# Refining a minibinder against a GreA/GreB C-terminal domain protein

A binder that covers a protein surface must repay each polar group it strips of water while fitting closely against the nonpolar ones. This site mixes both kinds, with leucine, methionine and isoleucine side chains lying among arginines, tyrosines and exposed backbone. It belongs to a transcription elongation factor GreA/GreB C-terminal domain-containing protein from a Halobacteriovoraceae bacterium. All structures and binding effects here are model predictions, and experiments might disagree.

Target sequence: MRMKAEIKKQLLEKNQKELNSLKETLKTSENLVQKGDLKSDGKYDTRATEANYLADGLRQRLNDLEHERLLLEDLPLRDLTSKDEVCIGAMVKIEHNHQKRWYYISPTSGGSLLNIEGEALMVISVFSPIGREILDLTQNDEFEVEINDQTRLYKILDIK

Starting binder, 63 residues: QNFEDYSEEFLEELFLDMIYSVPELRAMAERGDPEGAFDFVKEHYGMEGELFEKFKEFVRENL

Computed backbone of the complex, before any changes:
């Protein structure tokens, strides 16, 4: 529970930082739209138009991050055992090509690399090829994923 | 983050999960828009240098 609470905390902090940065960028973009600039020769000033398109994209990303925040808030904190199936909120130790690494299974934030108690922890999205294959598996199960046109074999060593 | 200490296979896992975790990147992958993906990670994650070159190579090979 303590490690999972820290993982959730770091993911929420990462989400909040991205939200804050995006809000500042959006504010700047909206100011440029308001201050629009017309050239004296009557030609269109594309800066306001480009700023408006950027603002629309930023608003969409902001909405997505707010939805992701809700998913992160709902992350389960309970500890698992080797008898449990892999699910959202699981820490999973996986072996591939003689390398053993800890992963965390999440509805979002895939590709994040966290430092938890001095160890690296990579977040796996349930939407990714690895995430889709690993769900509901148990300790000692093996699964395959195709990455870069090559089949990789993974083995679940531990679930927490 | 010191990504130079990680194997190419690990970085490929990381890039793949990033792409599938971010709706905009996943949409770009599904429609075959590598330039859009490059712009996105550069702007929103500040990705640059050797890591960015590896990301671009990965996207071109897999998207």
């Amino acid at each position: 529970m303590r490690m999972k609470a820290e993982i959730k905390k770091q993911l929420l902090e990462k989400n909040q930082k991205e939200l804050n940065s995006l809000k500042e960028t959006l504010k700047t973009s909206e100011n440029l739209v308001q201050k629009g600039d017309l050239k004296s020769d009557g030609k269109y000033d594309t800066r306001a138009t480009e700023a408006n398109y950027l603002a629309d994209g930023l608003r969409q990303r902001l909405n997505d991050l707010e939805h992701e925040r809700l998913l992160l808030e709902d992350l389960p904190l309970r500890d698992l055992t080797s008898k449990d199936e892999v699910c959202i909120g699981a820490m999973v130790k996986i072996e591939h090509n003689h390398q053993k690494r800890w992963y965390y299974i999440s509805p979002t934030s895939g590709g994040s690399l966290l430092n938890i108690e001095g160890e690296a922890l990579m977040v796996i999205s349930v939407f990714s090829p690895i995430g889709r294959e690993i769900l509901d598996l148990t300790q000692n199960d093996e699964f395959e994923v195709e990455i870069n046109d090559q089949t990789r074999l993974y083995k679940i060593l531990d679930i927490k | 983050q010191n990504f130079e200490d990680y194997s190419e296979e690990f970085l490929e896992e990381l890039f793949l999960d990033m792409i599938y975790s971010v709706p905009e990147l996943r949409a770009m992958a599904e429609r075959g828009d590598p330039e859009g993906a490059f712009d996105f990670v550069k702007e929103h994650y500040g990705m640059e240098g050797e890591l960015f070159e590896k990301f671009k190579e990965f996207v071109r090979e897999n998207l």

The starting binder meets the target mainly through helix 1. Each mutant is built on and compared with the parent, meaning the best design so far. Changes are always in the binder.

## 1. F3→L and Y20→F

Swapping in F3→L and Y20→F is predicted to leave a weaker binder. In helix 1, F20 keeps the tyrosine's contacts with target F127, S128 and P129, but L3 gives up a faint loop contact with target L113. Binder S21 also loses its hydrogen bond to the target's S109 backbone. Neither change can be blamed alone.

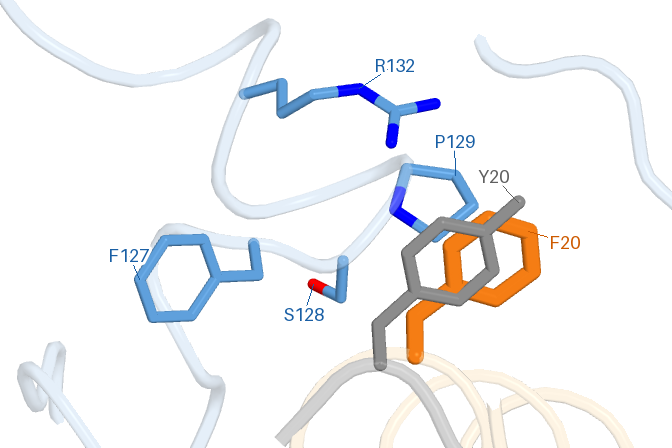
Y20→F beside target F127, S128 and P129, with the old side chain gray, the new one orange and target residues blue. In every panel, a dashed line is a polar contact in that particular model; the text follows the consensus of the predictions, so the two can differ.

## 2. N2→F and F40→Y

In terms of predicted binding, N2→F with F40→Y makes the binder far inferior to the parent. F2 gains a nonpolar contact with target L113, while Y40 in helix 3 only grazes target E18 and R61. Binder Y45 loses its hydrogen bond to that arginine, but these contacts hardly explain so large a drop.

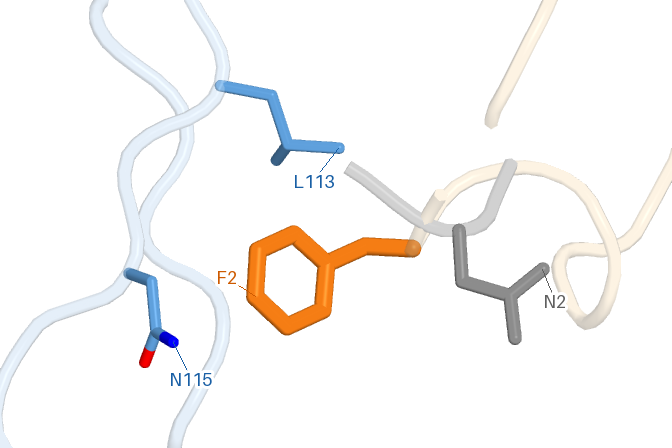
N2→F near target L113 and N115, with the old binder laid onto the new pose.

## 3. L16→F and Y20→H

Modeling suggests that, upon L16→F and Y20→H, the binder loses much of its affinity. No reliable complex emerges. In the parent, these helix 1 residues flank target P129, with L16 also reaching target I147. A bulkier ring at 16 or a more polar one at 20 may spoil that fit.

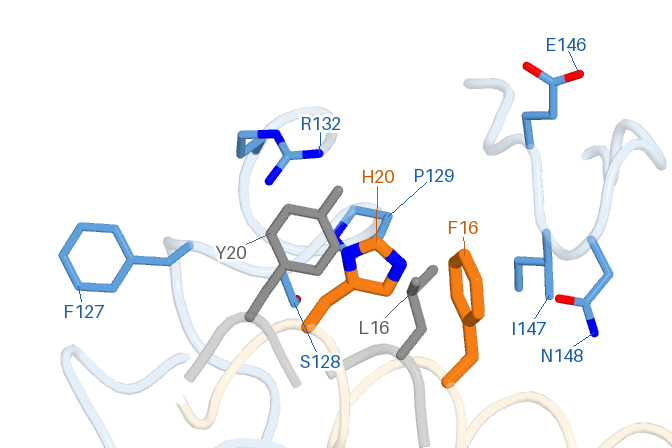
L16→F and Y20→H near target F127, P129 and I147.

## 4. Q1→H, Y45→F and E61→D

Consider Q1→H, Y45→F and E61→D, which together tend to leave predicted binding alone. The terminal H1 finds target L113 and L114 and hydrogen-bonds to the L113 backbone. F45 lacks the hydroxyl that bonded to target R61, and D61 drops a marginal contact with target N148. Gains and losses may cancel.

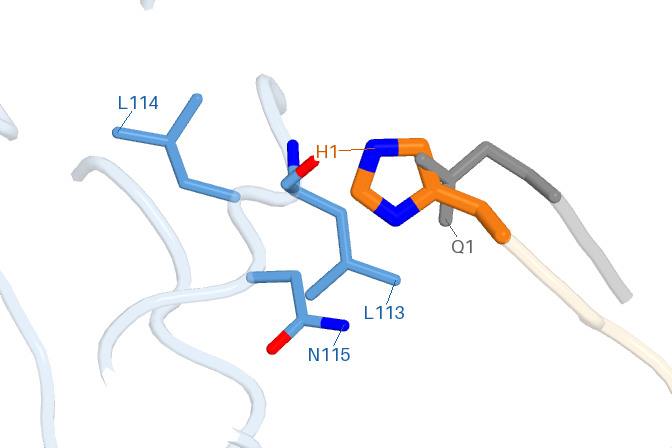
Q1→H beside target L113, L114 and N115.

## 5. N2→F, E9→D and D17→E

Following N2→F, E9→D and D17→E, the modelled complex is about equally stable. F2 finds no lasting partner, while D9 in helix 1 adds a salt bridge to target R152. The longer E17 keeps its hydrogen bonds to target S128 and the S125 backbone, but touches less of the surrounding surface. Binder S21 loses its bonds to the target backbone, perhaps offsetting the new bridge.

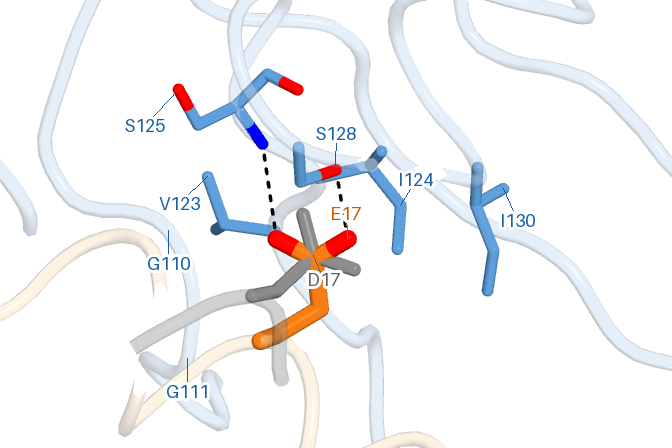
D17→E among target G110, I124, S125 and S128.

## 6. F10→Q and E12→A

The F10→Q, E12→A mutant is assessed next, and its predicted binding is far weaker than the parent's. The model cannot place it convincingly. F10 normally lies against target R101, L113 and M122, while E12 bonds to target N148 and R152. Removing both an aromatic surface and a polar anchor from helix 1 is probably too costly.

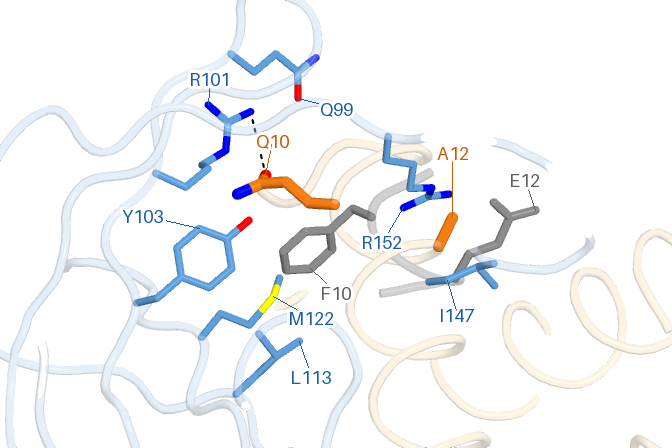
F10→Q and E12→A near target R101, L113, M122 and R152.

## 7. D17→E, E24→S and H44→F

Swapping in D17→E, E24→S and H44→F should leave an about equally good binder, according to the model. E17 again preserves its hydrogen bonds. S24 removes a negative charge near target D64, and F44 in helix 3 settles against target L22, L58 and R61. Against this, binder L14 loses target M122 and binder Y45 loses its bond to target R61.

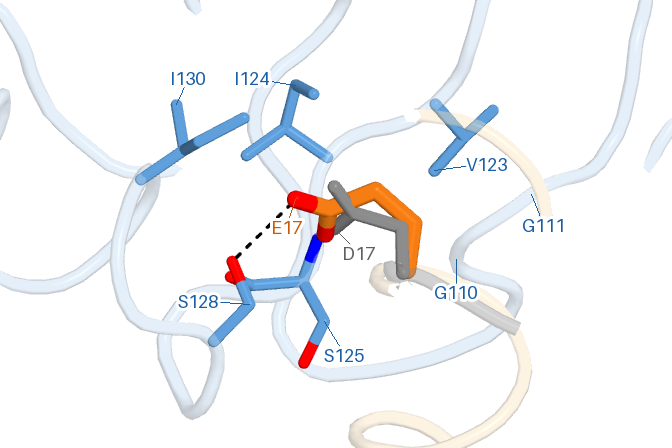
D17→E near target G110, I124, S125 and S128.

## 8. L16→I, Y45→F and F58→V

In terms of predicted binding, L16→I, Y45→F and F58→V put the binder on par with the parent. I16 holds target P129 and I147 as leucine does, suggesting that either aliphatic shape fits. F45 again forfeits the hydrogen bond to target R61, and V58 in helix 4 sheds only a glancing contact with target I147.

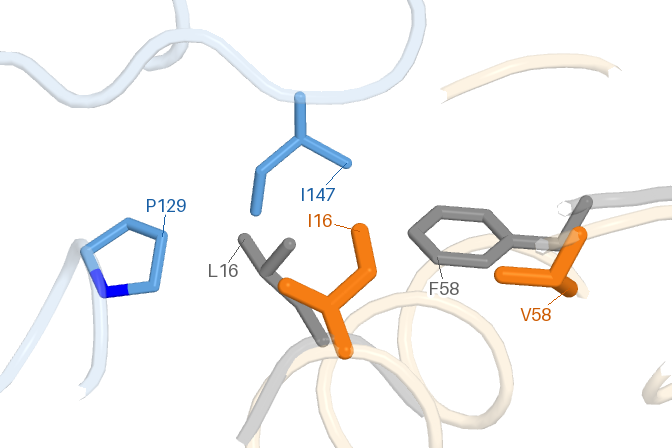
L16→I and F58→V beside target P129 and I147.

## 9. E12→Q and D17→E

Modeling suggests that, upon E12→Q and D17→E, the binder gains affinity. Neutral Q12 replaces the salt bridge to target R152 with a hydrogen bond, and still touches target N148. E17 keeps its bonds to target S125 and S128. Nearby, binder E9 bonds to target N97, and binder E13 gains contact with target Y103 and M122.

Since earlier mutants containing E17 are neutral, Q12 or the pairing may be what matters. This mutant becomes the parent.

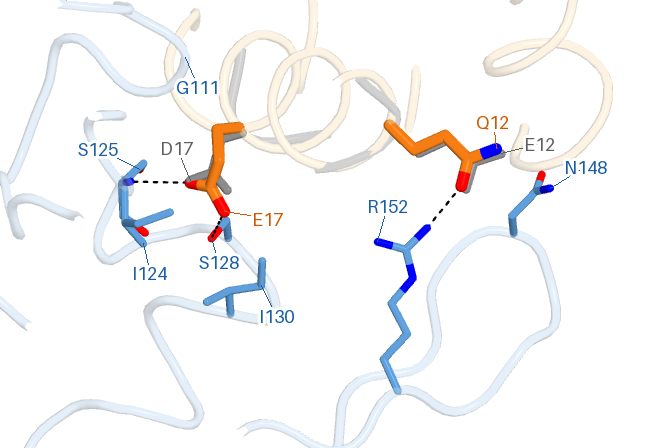
D17→E and E12→Q with target S125, S128, N148 and R152.

## 10. L14→E and V22→D

Consider L14→E and V22→D, which worsen predicted binding sharply. No dependable binding mode is found. L14 in helix 1 normally covers target G111, L113 and M122, a patch with little to compensate a buried carboxylate. That is a plausible cause, although replacing V22, a loop residue that just brushes target R61, may contribute.

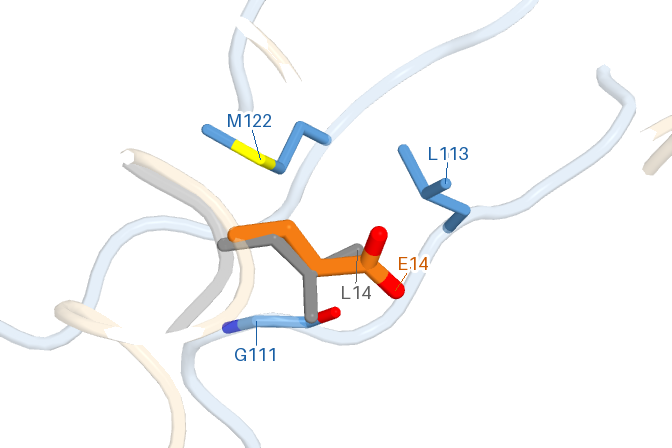
L14→E facing target G111, L113 and M122.

## 11. L14→I, E17→K and R26→K

Following L14→I, E17→K and R26→K, the complex is predicted to be far less stable, and its arrangement is uncertain. Lysine cannot accept a hydrogen bond from the target's S125 backbone as E17 does, making it a likely culprit. However, I14 also reshapes the contact with target M122, and K26 replaces a helix 2 arginine that rests on target F127.

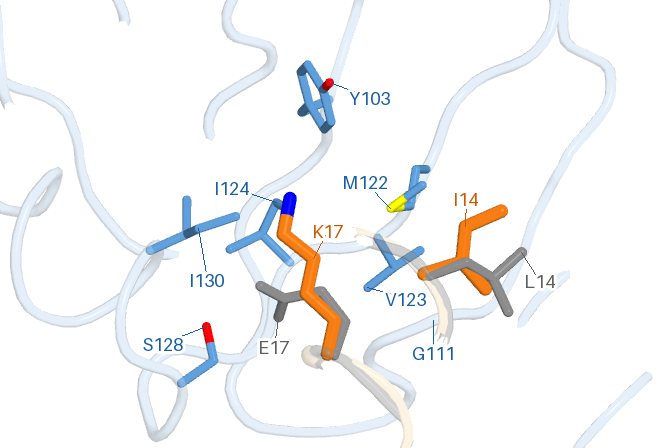
E17→K and L14→I near target M122, I124 and S128, with the mutant laid onto the parent's pose.

## 12. E9→D and H44→F

For the E9→D, H44→F mutant, predicted binding is stronger than the parent's. The shorter D9 keeps its bond to target N97 while adding contact with target H96 and a salt bridge to target R152. F44 lies against target E18 and S21, where histidine only skimmed target L58 and R61.

Each change has already appeared in a neutral mutant, so the benefit seems to depend on context. Both are carried into the new parent.

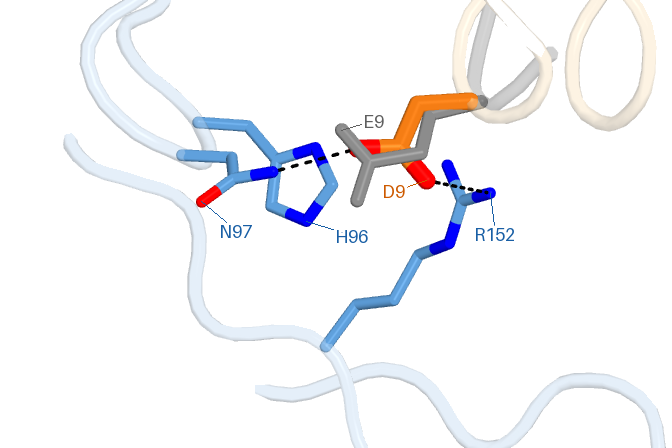
E9→D with target H96, N97 and R152.

## 13. E17→D and E43→K

Swapping in E17→D and E43→K is expected to leave a weaker binder. D17 retains the bonds to target S125 and S128, but K43 in helix 3 loses a backbone hydrogen bond to target K17. Binder D9 also lets go of target N97, and binder Q12 of target I147 and R152. The shorter acid may seat helix 1 differently, though its effect is not isolated.

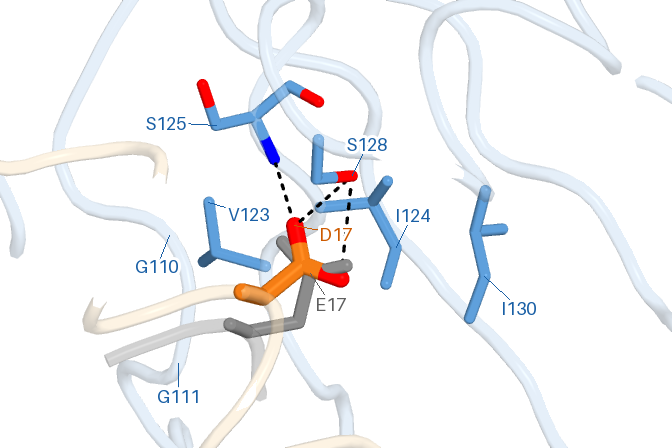
E17→D among target G110, I124, S125 and S128.

## 14. E8→Y, E13→Q and L14→I

In terms of predicted binding, E8→Y, E13→Q and L14→I make the binder far inferior to the parent. Y8 makes no lasting contact. Q13 still bonds to target Y103, but loses the glutamate's bond to target Y154 and salt bridge to target R152. I14 no longer reaches target G111, and binder D9 loses contacts too. Several helix 1 anchors appear to loosen together.

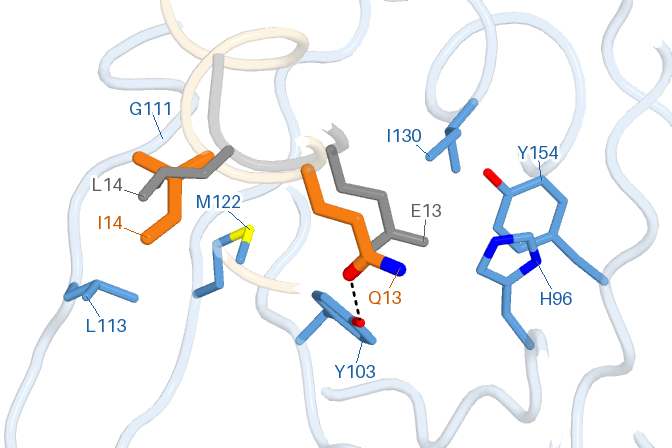
E13→Q and L14→I near target Y103, G111, M122 and Y154.

## 15. F10→Y and L14→F

Modeling suggests that, upon F10→Y and L14→F, the binder roughly retains its affinity. Y10 preserves the ring's contacts with target R101, L113 and M122. F14 keeps only target G111, but binder Y6 now meets target L113 and binder S7 bonds to target R101, which may compensate. The parent stays unchanged.

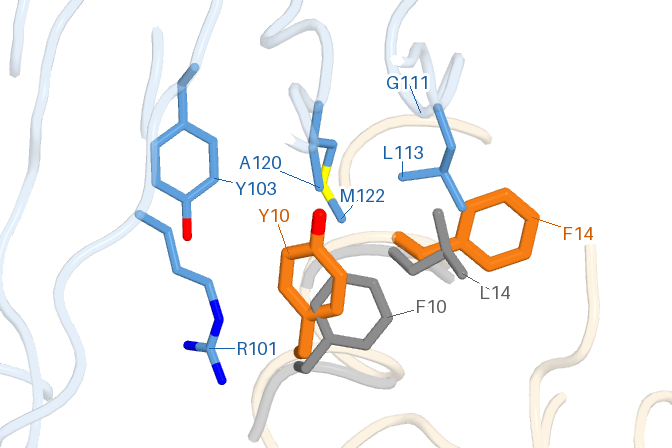
F10→Y and L14→F against target R101, G111, L113 and M122.

## 16. A37→I, F40→Y and E43→K

Consider A37→I, F40→Y and E43→K, all in helix 3, which together improve predicted binding. I37 stays clear of the target. Y40 turns a faint contact into a hydrogen bond with target R61, and K43 trades the backbone bond to target K17 for a bond to target S21. Binder E24 also forms a salt bridge with target R61.

Y40 and K43 each occur in an earlier mutant that fares worse, so the combination or background probably matters. All three changes enter the parent.

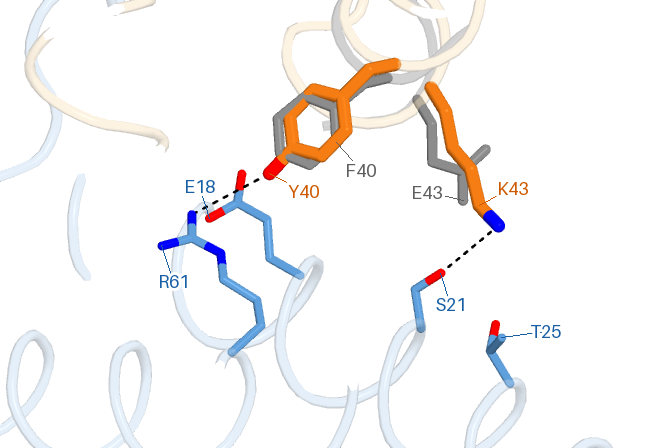
E43→K and F40→Y facing target E18, S21 and R61.

## 17. N2→F and G46→D

Following N2→F and G46→D, the modelled complex is about equally stable. F2 extends the asparagine's contact with target A120 to L113 and L114, and the loop residue D46 pairs with target K17. Binder Y40 switches its hydrogen bond from target R61 to E18. Extra contacts at the rim bring no clear gain here.

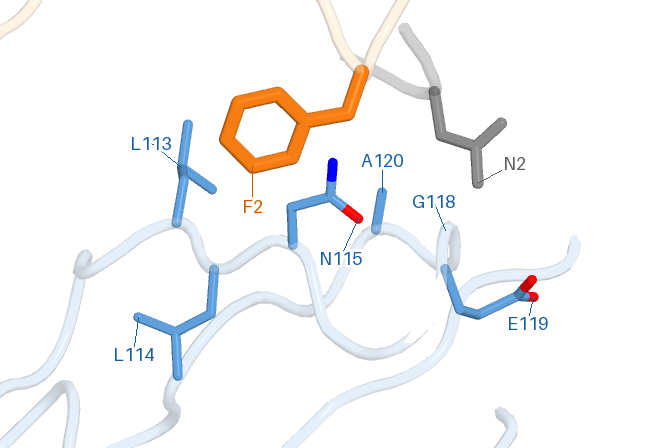
N2→F near target L113, L114 and A120.

## 18. N2→Y and L14→N

With the N2→Y, L14→N mutant, predicted binding is far weaker than the parent's. Y2 loses contact with target A120. N14 bonds to the target's G111 backbone and still touches M122, but abandons L113, while binder D9 loses contacts with target H96 and R152. The new hydrogen bond probably cannot repay placing an amide against this nonpolar patch.

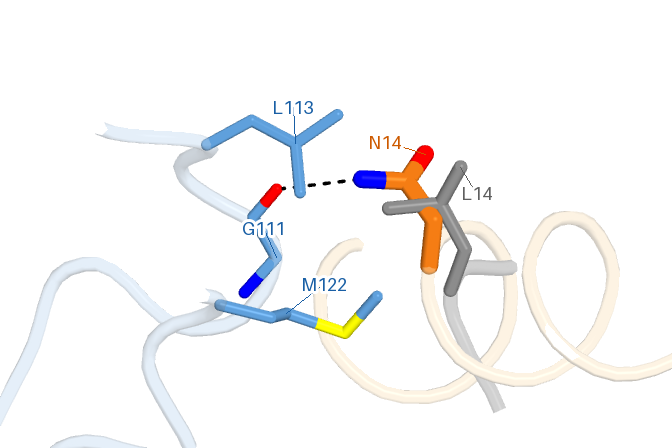
N14, from the change L14→N, beside target G111, L113 and M122.

## 19. P23→E and E24→W

Swapping in P23→E and E24→W is predicted to leave a much weaker binder. In helix 2, E23 replaces a proline that grazes target R61 and brings a negative charge close to target D64. W24 touches target G57 but gives up the salt bridge to target R61. Repulsion and the lost ion pair may both contribute.

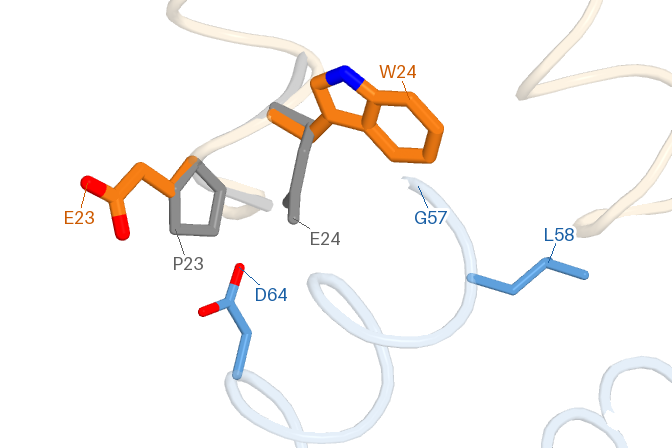
E24→W and P23→E near target G57, L58 and D64, with the old binder laid onto the new pose.

## What this target wants from a binder

The best design is mutant 16, which carries E9→D, E12→Q, D17→E, A37→I, F40→Y, E43→K and H44→F. It is predicted to bind far better than the start, with a confidently modelled interface.

Final sequence: QNFEDYSEDFLQELFLEMIYSVPELRAMAERGDPEGIFDYVKKFYGMEGELFEKFKEFVRENL

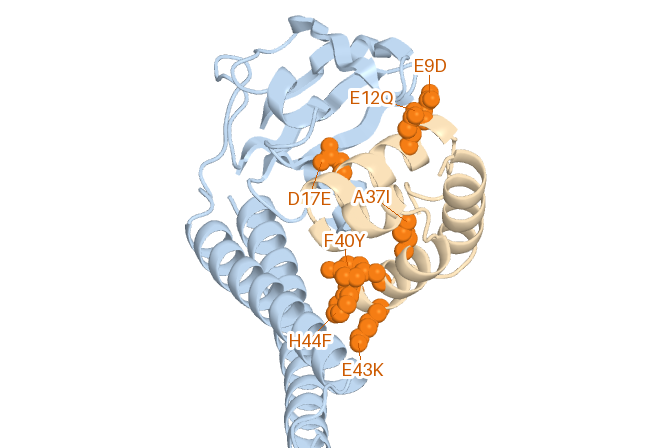
The final complex, with the target pale blue, the binder pale orange and side chains that differ from the start as orange spheres.

The predictions favor an interface carried by helix 1, though every mutant combines changes and single preferences remain inferences. The target's L113 and M122 patch suits an aromatic at binder position 10 and leucine at 14. Phenylalanine at 14 is tolerated alongside Y10, whereas every mutant with isoleucine or a polar residue there fares much worse. Target P129 suits leucine or isoleucine at 16, with tyrosine at 20.

Around these, the predictions favor precisely placed polar groups: D9, Q12 and E13 near target R152, with E13 also bonding to target Y103 and Y154, and an acid at 17, preferably glutamate, for target S125 and S128. On the target's helical face, they favor binder E24 and Y40 at R61, and binder K43 and F44 at the target's S21.

The models argue against polar replacements at 10 or 14, a positive charge at 17, removing the charge at 13, and an added acid at 23 near target D64. Extra contacts from the binder's N-terminus show no predicted benefit.